Side-chain lessons from a minibinder for lumazine synthase

The target was bacterial 6,7-dimethyl-8-ribityllumazine synthase.

Target sequence: MPKFIEGNLDAKGLTFGIVVSRFNSFICERLLEGAIDALVRHGANETDITVARIPGAFEIPLAAKTMAASQKFDAVICLGAVIRGSTPHFEYVSSEVSKGVASVSLESGLPIAFGVLTTDTIEQAVERAGTKAGNKGFEAAVTAIETVNVIKAMK

Starting binder sequence: EIESFRDFLEAAIKLVKEYPKASKEKKDKAYQIFNQYFDRVLFDGKDIEDEYEEAREKVIELLER

Predicted structure:
Amino acid sequence: MPKFIEGNLDAKGLTFGIVVSRFNSFICERLLEGAIDALVRHGANETDITVARIPGAFEIPLAAKTMAASQKFDAVICLGAVIRGSTPHFEYVSSEVSKGVASVSLESGLPIAFGVLTTDTIEQAVERAGTKAGNKGFEAAVTAIETVNVIKAMK
Amino acid sequence: EIESFRDFLEAAIKLVKEYPKASKEKKDKAYQIFNQYFDRVLFDGKDIEDEYEEAREKVIELLER
């Protein structure tokens, strides 16, 4: 029987940094609401959540790196919306953001959850910024909690 | 009735969904209008109820064309 190491979804006592894109703010503020909702529902104190609003999704990797380097957070959650036709250089931005965030997480050793929507239309993004499990920000926050706890259990 | 960011966002989505036959282009433009007015509340400190009502009027005009 193999030994299983699992992360629970208890966020009590954890601190979180959230990076949220200001571009497409209507979508991104719903993602932010979802992420905070998930953290609080799982036991995080609102005063242990720090939010940085940045100009656009392209700036997410640098902001995430800054939060990781501060050593103030147990995890970082990245939120944004990259929408074809609405976001200049769509393919370039979506690729560079995902690669940049992954690189920061590996280099820092810090859990960094990816809650950036990549869609063809604004309406599609609205649908993915719904309530609870239909909200990418909520899902990213839950992923952050689990990842923190499983990594801690591995050490 | 529009007192929070949540009220604004939910009311805006509900309004656009009342026009299911509107083209995807029109729906995207409608959401863009709401986004512009929401930015004024979020970053410029404008009154949330006033901005919602102004945005709503423009969106209805757009969707009913």

All structures and binding outcomes here were computed, and none was measured in an experiment.

The first design was Tyr31Trp + Leu42Arg. On the binder's second helix, Tyr31 had rested against the target's Phe26, Ile122, Glu123 and Val126, and Leu42 against its Glu29. Predicted binding was weaker, and the binder could not be placed reliably. Tryptophan may have been too bulky, but the two substitutions could not be judged separately. The starting sequence remained the working design.

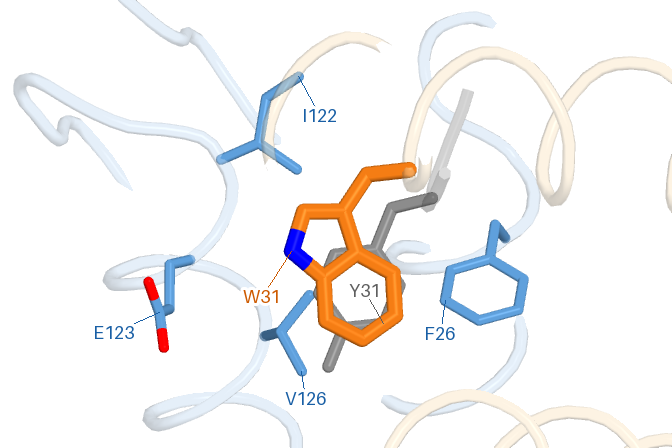
Tyr31Trp near target Phe26, Ile122, Glu123 and Val126, with the old side chain gray, the new one orange and the target's residues blue. In every panel, a dashed line is a polar contact in that particular model; the description keeps to bonds found in a majority of the models.

The second design, Phe34Ile, changed a second-helix residue that touched the target's Phe26. The calculation showed essentially no difference, so the substitution was not kept. Isoleucine still reached Phe26, suggesting that a nonpolar side chain could serve here without an aromatic ring.

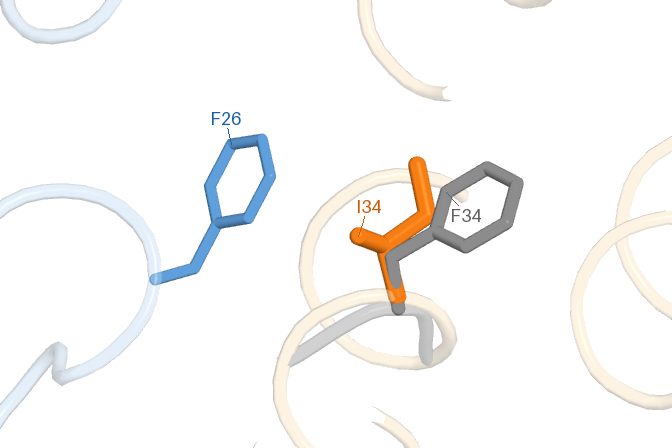
Phe34Ile beside target Phe26.

Next came Leu9Ile + Asn35Gln + Leu42Phe + Phe43Asn. Leu9, on the first helix, had touched the target's Phe26 and Arg30. Asn35 had hydrogen-bonded to target Ser25 and the backbone of Ser25 and Phe26, while Leu42 lay against target Glu29 and Phe43 against target Arg22. The modelled interaction got much stronger, and this became the working design.

Ile9 kept the same partners. Gln35 stayed against Phe26 but hydrogen-bonded to target Asn24, and Asn43 hydrogen-bonded to Arg22. Phe42 spread across the target's Arg22, Ser25, Glu29 and Arg53. Elsewhere, binder Glu10 gained a salt bridge to Arg30, and binder Lys27 lost one to target Glu123. The ring's broader coverage and the new polar pairings plausibly helped, though the credit belonged to the group.

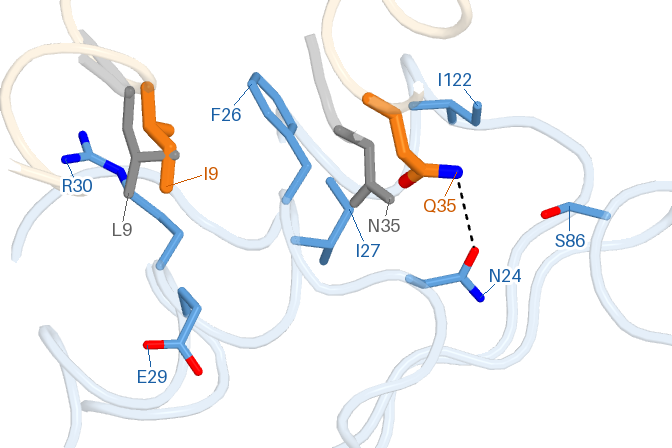
Asn35Gln and Leu9Ile among target residues including Asn24, Phe26, Arg30 and Ile122.

The fourth design was Phe34Tyr + Phe38Arg + Phe42Lys + Asn43Asp. Phe34 had touched the target's Phe26, Phe38 its Ser25, Phe26 and Glu29, and Phe42 the patch around its Arg22 and Arg53. Asn43 had bonded to Arg22. The calculation strongly disfavored the combination and gave no trustworthy binding arrangement. Replacing two rings with flexible, charged chains probably sacrificed packing, and the set was dropped.

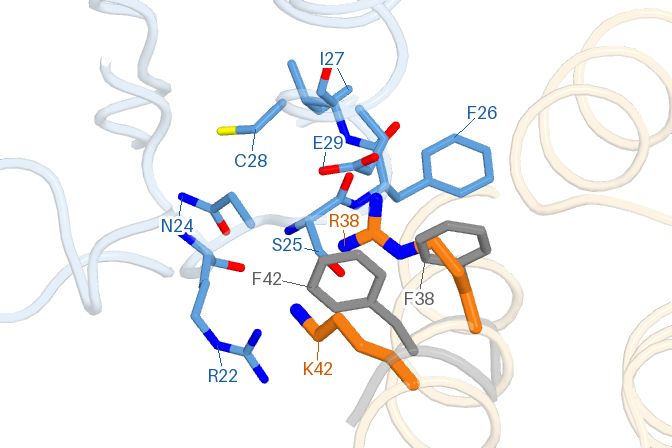
Phe38Arg and Phe42Lys, overlaid on the working design's pose, near target Arg22, Ser25, Phe26 and Glu29.

The fifth design was Phe5Leu + Lys27Asp + Asp28Ile + Tyr31Pro. Phe5 had only grazed the target's Glu29 and Arg53, and Lys27 had leaned on its Glu123. Asp28 had hydrogen-bonded to the backbone of target Ile122 and Glu123, while Tyr31 covered those residues and Val126. Predicted binding was far weaker, with no dependable placement, and nothing was kept. Proline tends to break a helix, and aspartate at 27 would face another negative charge, so either could have been responsible.

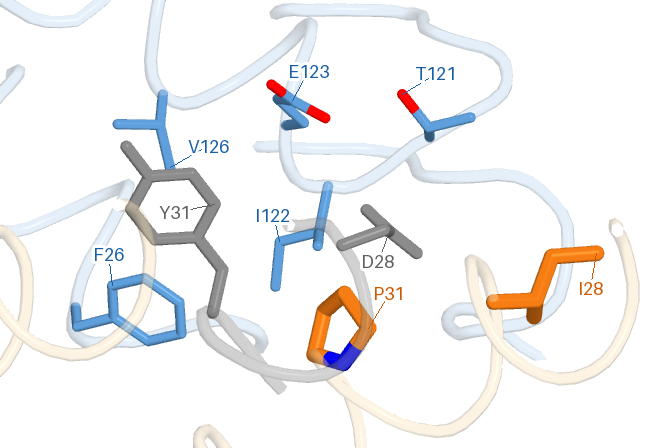
Tyr31Pro and Asp28Ile near target Phe26, Thr121, Ile122, Glu123 and Val126.

In the sixth design, Ile9Tyr + Phe42Leu, one substitution replaced the binder's contact with target Phe26 and Arg30, and the other its ring over target Arg22, Ser25, Glu29 and Arg53. The pair was expected to reduce affinity and was set aside. Tyr9 kept its neighbors and added a hydrogen bond to the backbone of target Val126. However, Leu42 reached only Glu29, and binder Glu10 lost its salt bridge. The extra bond apparently did not make up for those losses.

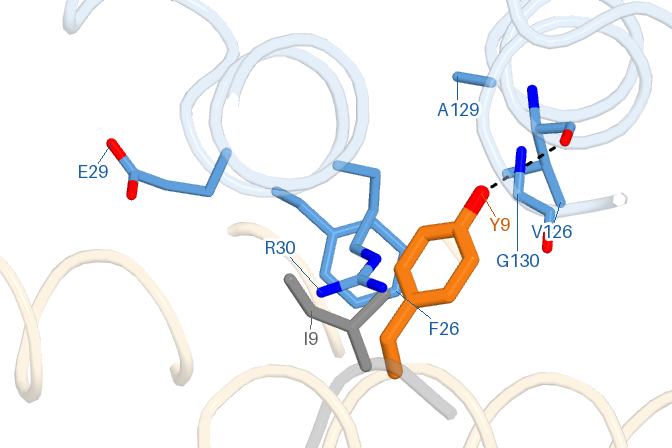
Ile9Tyr near target Phe26, Arg30 and Val126.

The seventh design, Phe34Thr, returned to the binder ring beside target Phe26. It was inferior by the score and was not adopted. Threonine still touched Phe26, but binder Phe8 no longer did. Threonine branches like the isoleucine tolerated earlier, yet is smaller and more polar, so the likely cost was a poorer nonpolar lining around the target's ring.

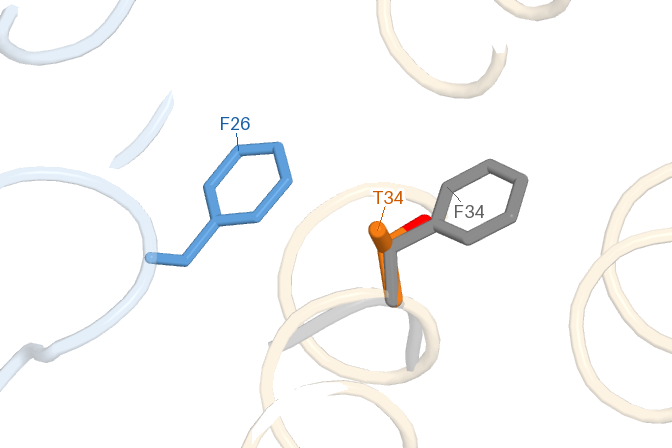
Phe34Thr beside target Phe26.

The eighth design was Gln35Tyr alone. The glutamine had hydrogen-bonded to the target's Asn24 while lying against its Phe26. The modelled interaction got much weaker, and no convincing complex emerged. Here one substitution was enough: a large, rigid ring probably could not fit where a slender amide had bonded. Gln35 stayed.

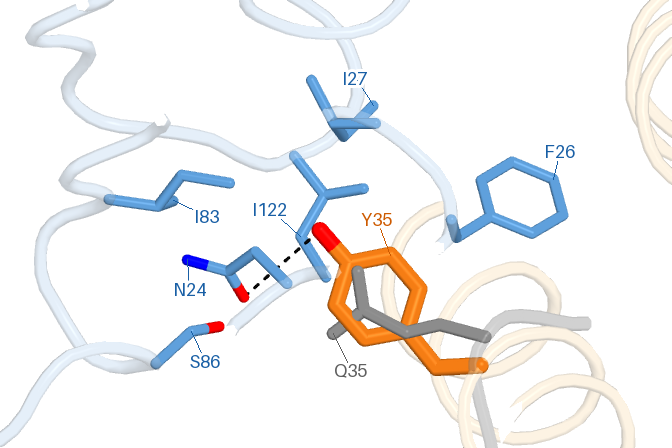
Gln35Tyr near target Asn24, Phe26, Ile27 and Ile122.

The ninth design was Glu10Asp + Tyr31Arg + Gln35Ile + Phe38Trp. Glu10 had paired with the target's Arg30, close to its like-charged Glu33. Tyr31 had covered target Ile122, Glu123 and Val126, Gln35 had bonded to target Asn24, and Phe38 had rested on target Ser25, Phe26 and Glu29. This set was heavily disfavored by the calculation and discarded, with the binder's position unresolved. Removing the amide while reshaping two central aromatic contacts may have disrupted the fit, but no single cause could be identified.

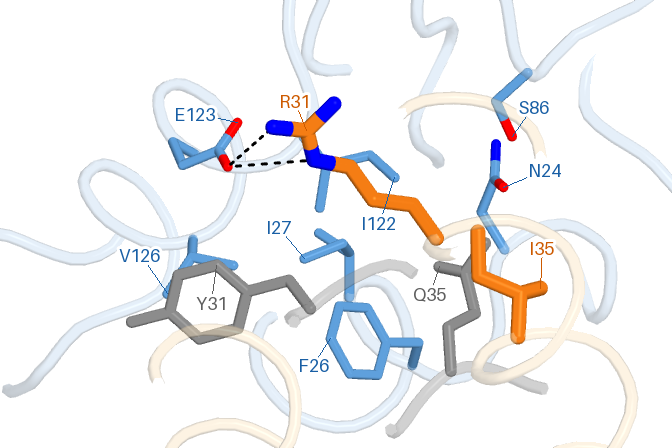
Gln35Ile and Tyr31Arg near target Asn24, Phe26, Ile122, Glu123 and Val126.

The tenth design was Phe8Trp + Asp28Ala + Tyr31Phe + Gln35Asn. Phe8 had touched the target's Phe26, Asp28 and Tyr31 had engaged the region around its Ile122 and Glu123, and Gln35 its Asn24 and Phe26. Predicted binding was again far weaker, without a credible arrangement, and the working design stood. Asparagine at 35 had been compatible with the starting complex, so crowding by tryptophan or the loss of polar groups at 28 and 31 seemed likelier explanations.

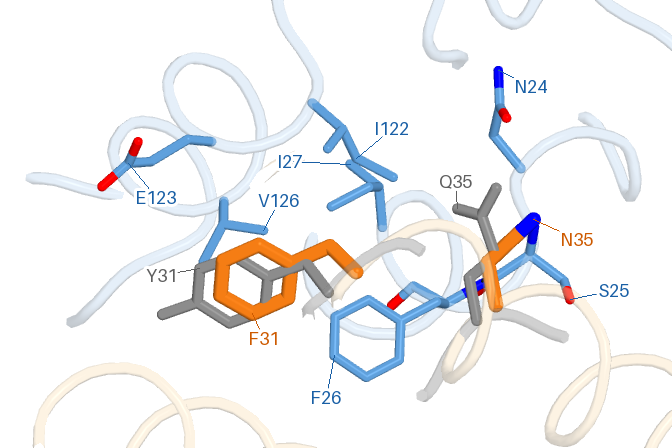
Gln35Asn and Tyr31Phe near target Asn24, Ser25, Phe26, Ile122 and Val126.

The eleventh design was Ile13Glu + Asp39Asn. Ile13, on the first helix, had touched the target's Val126, and Asp39 had hydrogen-bonded to its Ser25. The pair was expected to reduce affinity greatly and was rejected. The binder settled in a different pose, where Glu13 had no consistent partner and Asn39 only brushed target Arg30 and Glu33. Putting a charge against a nonpolar surface was a plausible cause, although the two changes were not separated.

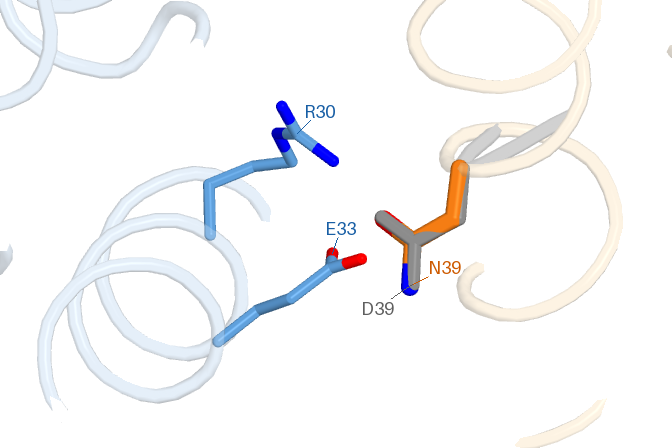
Asp39Asn near target Arg30 and Glu33, with the earlier binder overlaid on this design's pose.

The twelfth design, Lys27Arg, altered a second-helix residue that touched the target's Glu123 without forming a salt bridge. Predicted binding was stronger, and this became the working design. Arginine kept the contact and added the salt bridge. Its longer reach and broad charged tip probably made the carboxylate easier to engage.

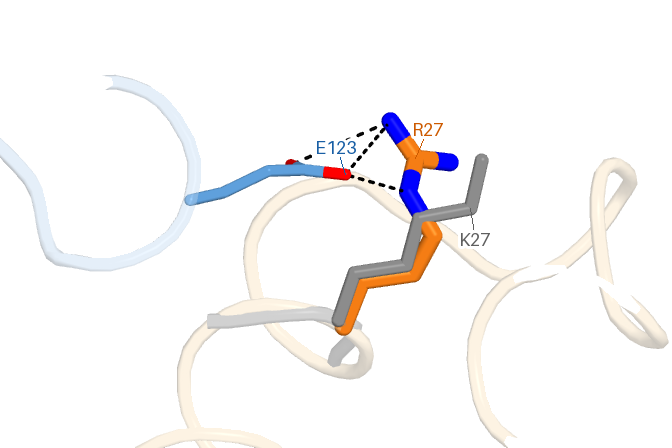
Lys27Arg beside target Glu123.

The thirteenth design was Arg6Asn + Arg27Thr + Asp28Asn + Phe42Leu. Arg6 and Arg27 had formed salt bridges with the target's Glu33 and Glu123, respectively. Asp28 had bonded to the target's backbone at Ile122 and Glu123, and Phe42 had covered its Arg22, Ser25, Glu29 and Arg53. The modelled interaction got weaker, so none was retained. Asn28 preserved the backbone bonds, Asn6 bonded to target Arg30, and binder Lys17 paired with target Glu127. Those contacts were probably outweighed by the loss of both arginine salt bridges and by Leu42 again reaching only Glu29.

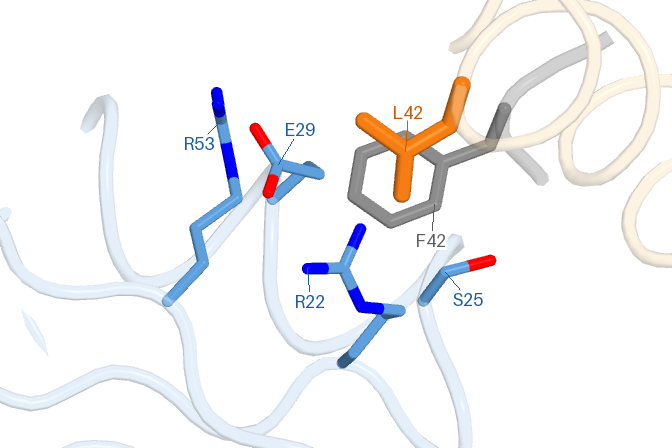
Phe42Leu near target Arg22, Ser25, Glu29 and Arg53.

The fourteenth design was Glu10Asp + Asp28Ile. In the working design's model, Glu10 now sat near the target's Glu33 without bridging to its Arg30, and Asp28 bonded to the backbone of target Ile122 and Glu123. The calculation favored the pair, which was carried forward as the working design.

Asp10 formed a salt bridge with Arg30, though it remained near Glu33. Ile28 gave up the backbone bonds and rested on target Thr121, while binder Gln35 gained contact with target Asn24 and Ile122. The salt bridge may have helped, as may sparing a charged group at 28 the cost of shedding water. Both substitutions had appeared in disfavored sets, a reminder that a group's result need not apply to each member.

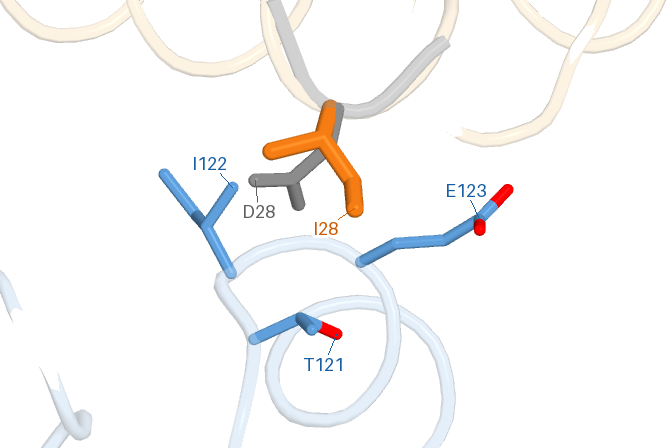
Asp28Ile near target Thr121, Ile122 and Glu123.

The fifteenth design was Arg6Ala + Ile9Phe + Ile28Phe + Phe42Met. Arg6 had paired with the target's Glu33, Ile9 had touched its Phe26 and Arg30, Ile28 its Thr121, and Phe42 the patch including its Arg22 and Arg53. The result was far inferior by the score and was abandoned. Phe9 reached further, to target Val126 and Ala129, and Phe28 met target Ile122. But the binder's salt bridges from 6 and 10 disappeared, its Ile13 left Phe26, and Met42 touched only Glu29. The added bulk seemed to displace useful contacts.

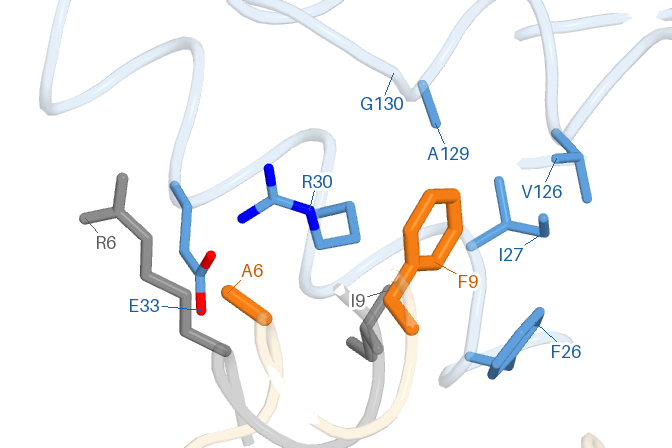
Ile9Phe and Arg6Ala near target Phe26, Arg30, Glu33, Val126 and Ala129.

The sixteenth design was Phe38His + Leu63Phe. Phe38 had lain against the target's Ser25, Phe26 and Glu29, whereas Leu63, on the third helix, had no regular target contact. Predicted binding was weaker, and the working design was unchanged. His38 hydrogen-bonded to Ser25 but lost Glu29, and binder Ile13 lost Phe26. Phe63 stayed out of the interface, making histidine the likelier cause.

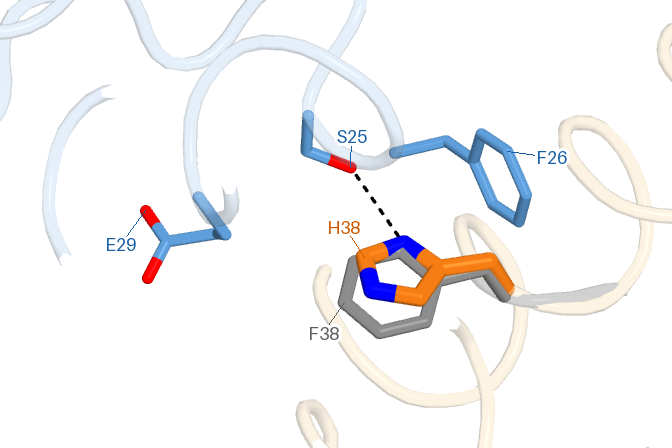
Phe38His near target Ser25, Phe26 and Glu29.

The seventeenth design was Phe5Tyr + Arg27Lys + Ile28Val + Asp39Asn. Phe5 had skimmed the target's Glu29 and Arg53, Arg27 had paired with its Glu123, Ile28 had touched its Thr121, and Asp39 had bonded to its Ser25. Predicted affinity was about the same, so the set was not adopted. Tyr5, Val28 and Asn39 kept their predecessors' contacts, while Lys27 only grazed Glu123. The contacts did not explain why losing that salt bridge had no net cost. The tolerance of Asn39 did point toward Ile13Glu as the trouble in the eleventh design.

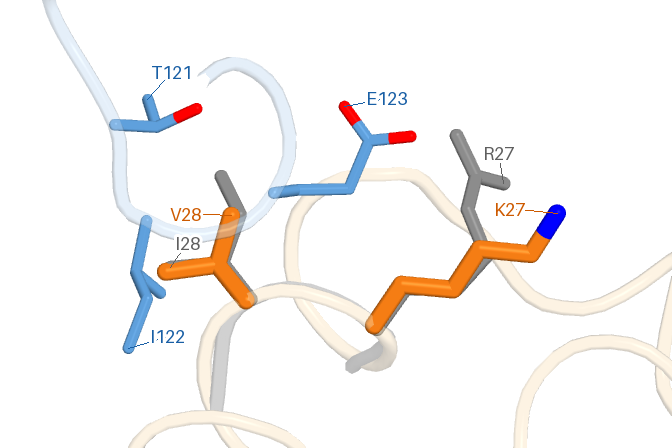
Ile28Val and Arg27Lys near target Thr121, Ile122 and Glu123.

The eighteenth design was Phe38His alone, replacing the ring against target Ser25, Phe26 and Glu29. It was disfavored by the calculation and left behind. Histidine again bonded to Ser25 and lost Glu29, and binder Ile13 again lost Phe26. This substitution was therefore sufficient to lower predicted affinity, probably because a hydrogen bond did not compensate for a smaller, more polar ring.

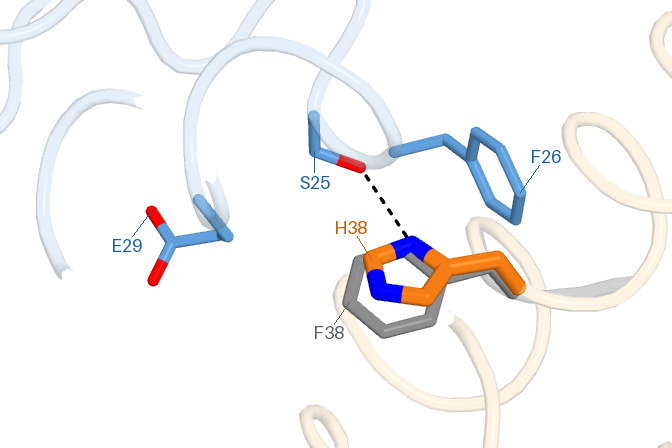
Phe38His beside target Ser25, Phe26 and Glu29.

The nineteenth design, Arg6Lys, changed the first-helix residue that lay against target Glu33 and formed a salt bridge with it. The modelled interaction was essentially unchanged, and arginine was retained. Lysine made the same contacts, suggesting that either long, positive side chain could serve.

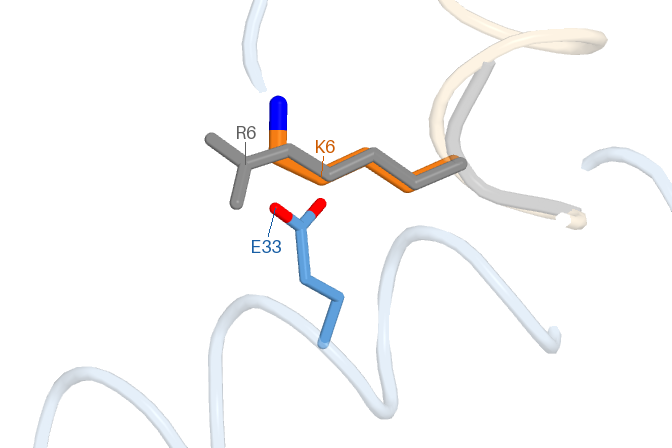
Arg6Lys beside target Glu33.

The best design overall was thus the fourteenth, carrying Leu9Ile + Glu10Asp + Lys27Arg + Asp28Ile + Asn35Gln + Leu42Phe + Phe43Asn. Its predicted binding was much stronger than the starting binder's, and its interface was modelled with confidence.

Final binder sequence: EIESFRDFIDAAIKLVKEYPKASKEKRIKAYQIFQQYFDRVFNDGKDIEDEYEEAREKVIELLER

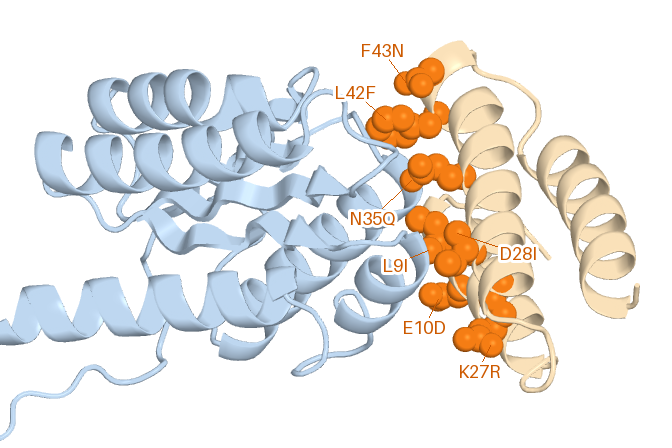
The whole final complex, with the target pale blue, the binder pale orange and side chains that differ from the start as orange spheres.

What the predictions favored, then, was a largely nonpolar cradle for the target's Phe26, built from binder Phe8, Ile9, Ala12, Ile13, Phe34 and Phe38, with isoleucine also tolerated at 34. Beside it, binder Tyr31 covered target Ile122, Glu123 and Val126, and a branched nonpolar residue at 28 met target Thr121. Phenylalanine at 42 spanned target Arg22, Ser25, Glu29 and Arg53. Every later design replacing Tyr31 or Phe42 was disfavored, though always with other changes present.

Around that core, the favored binder offered matched polar partners: glutamine at 35 for target Asn24, aspartate or asparagine at 39 for Ser25, and asparagine at 43 for Arg22. It placed arginine or lysine at 6 for target Glu33, aspartate at 10 for Arg30, and preferably arginine at 27 for Glu123. The clearest things to avoid were tyrosine at 35, threonine at 34 and histidine at 38. Less certainly, the predictions argued against a charge at 13, an aromatic ring at 9, and trading broad nonpolar contact for an extra hydrogen bond.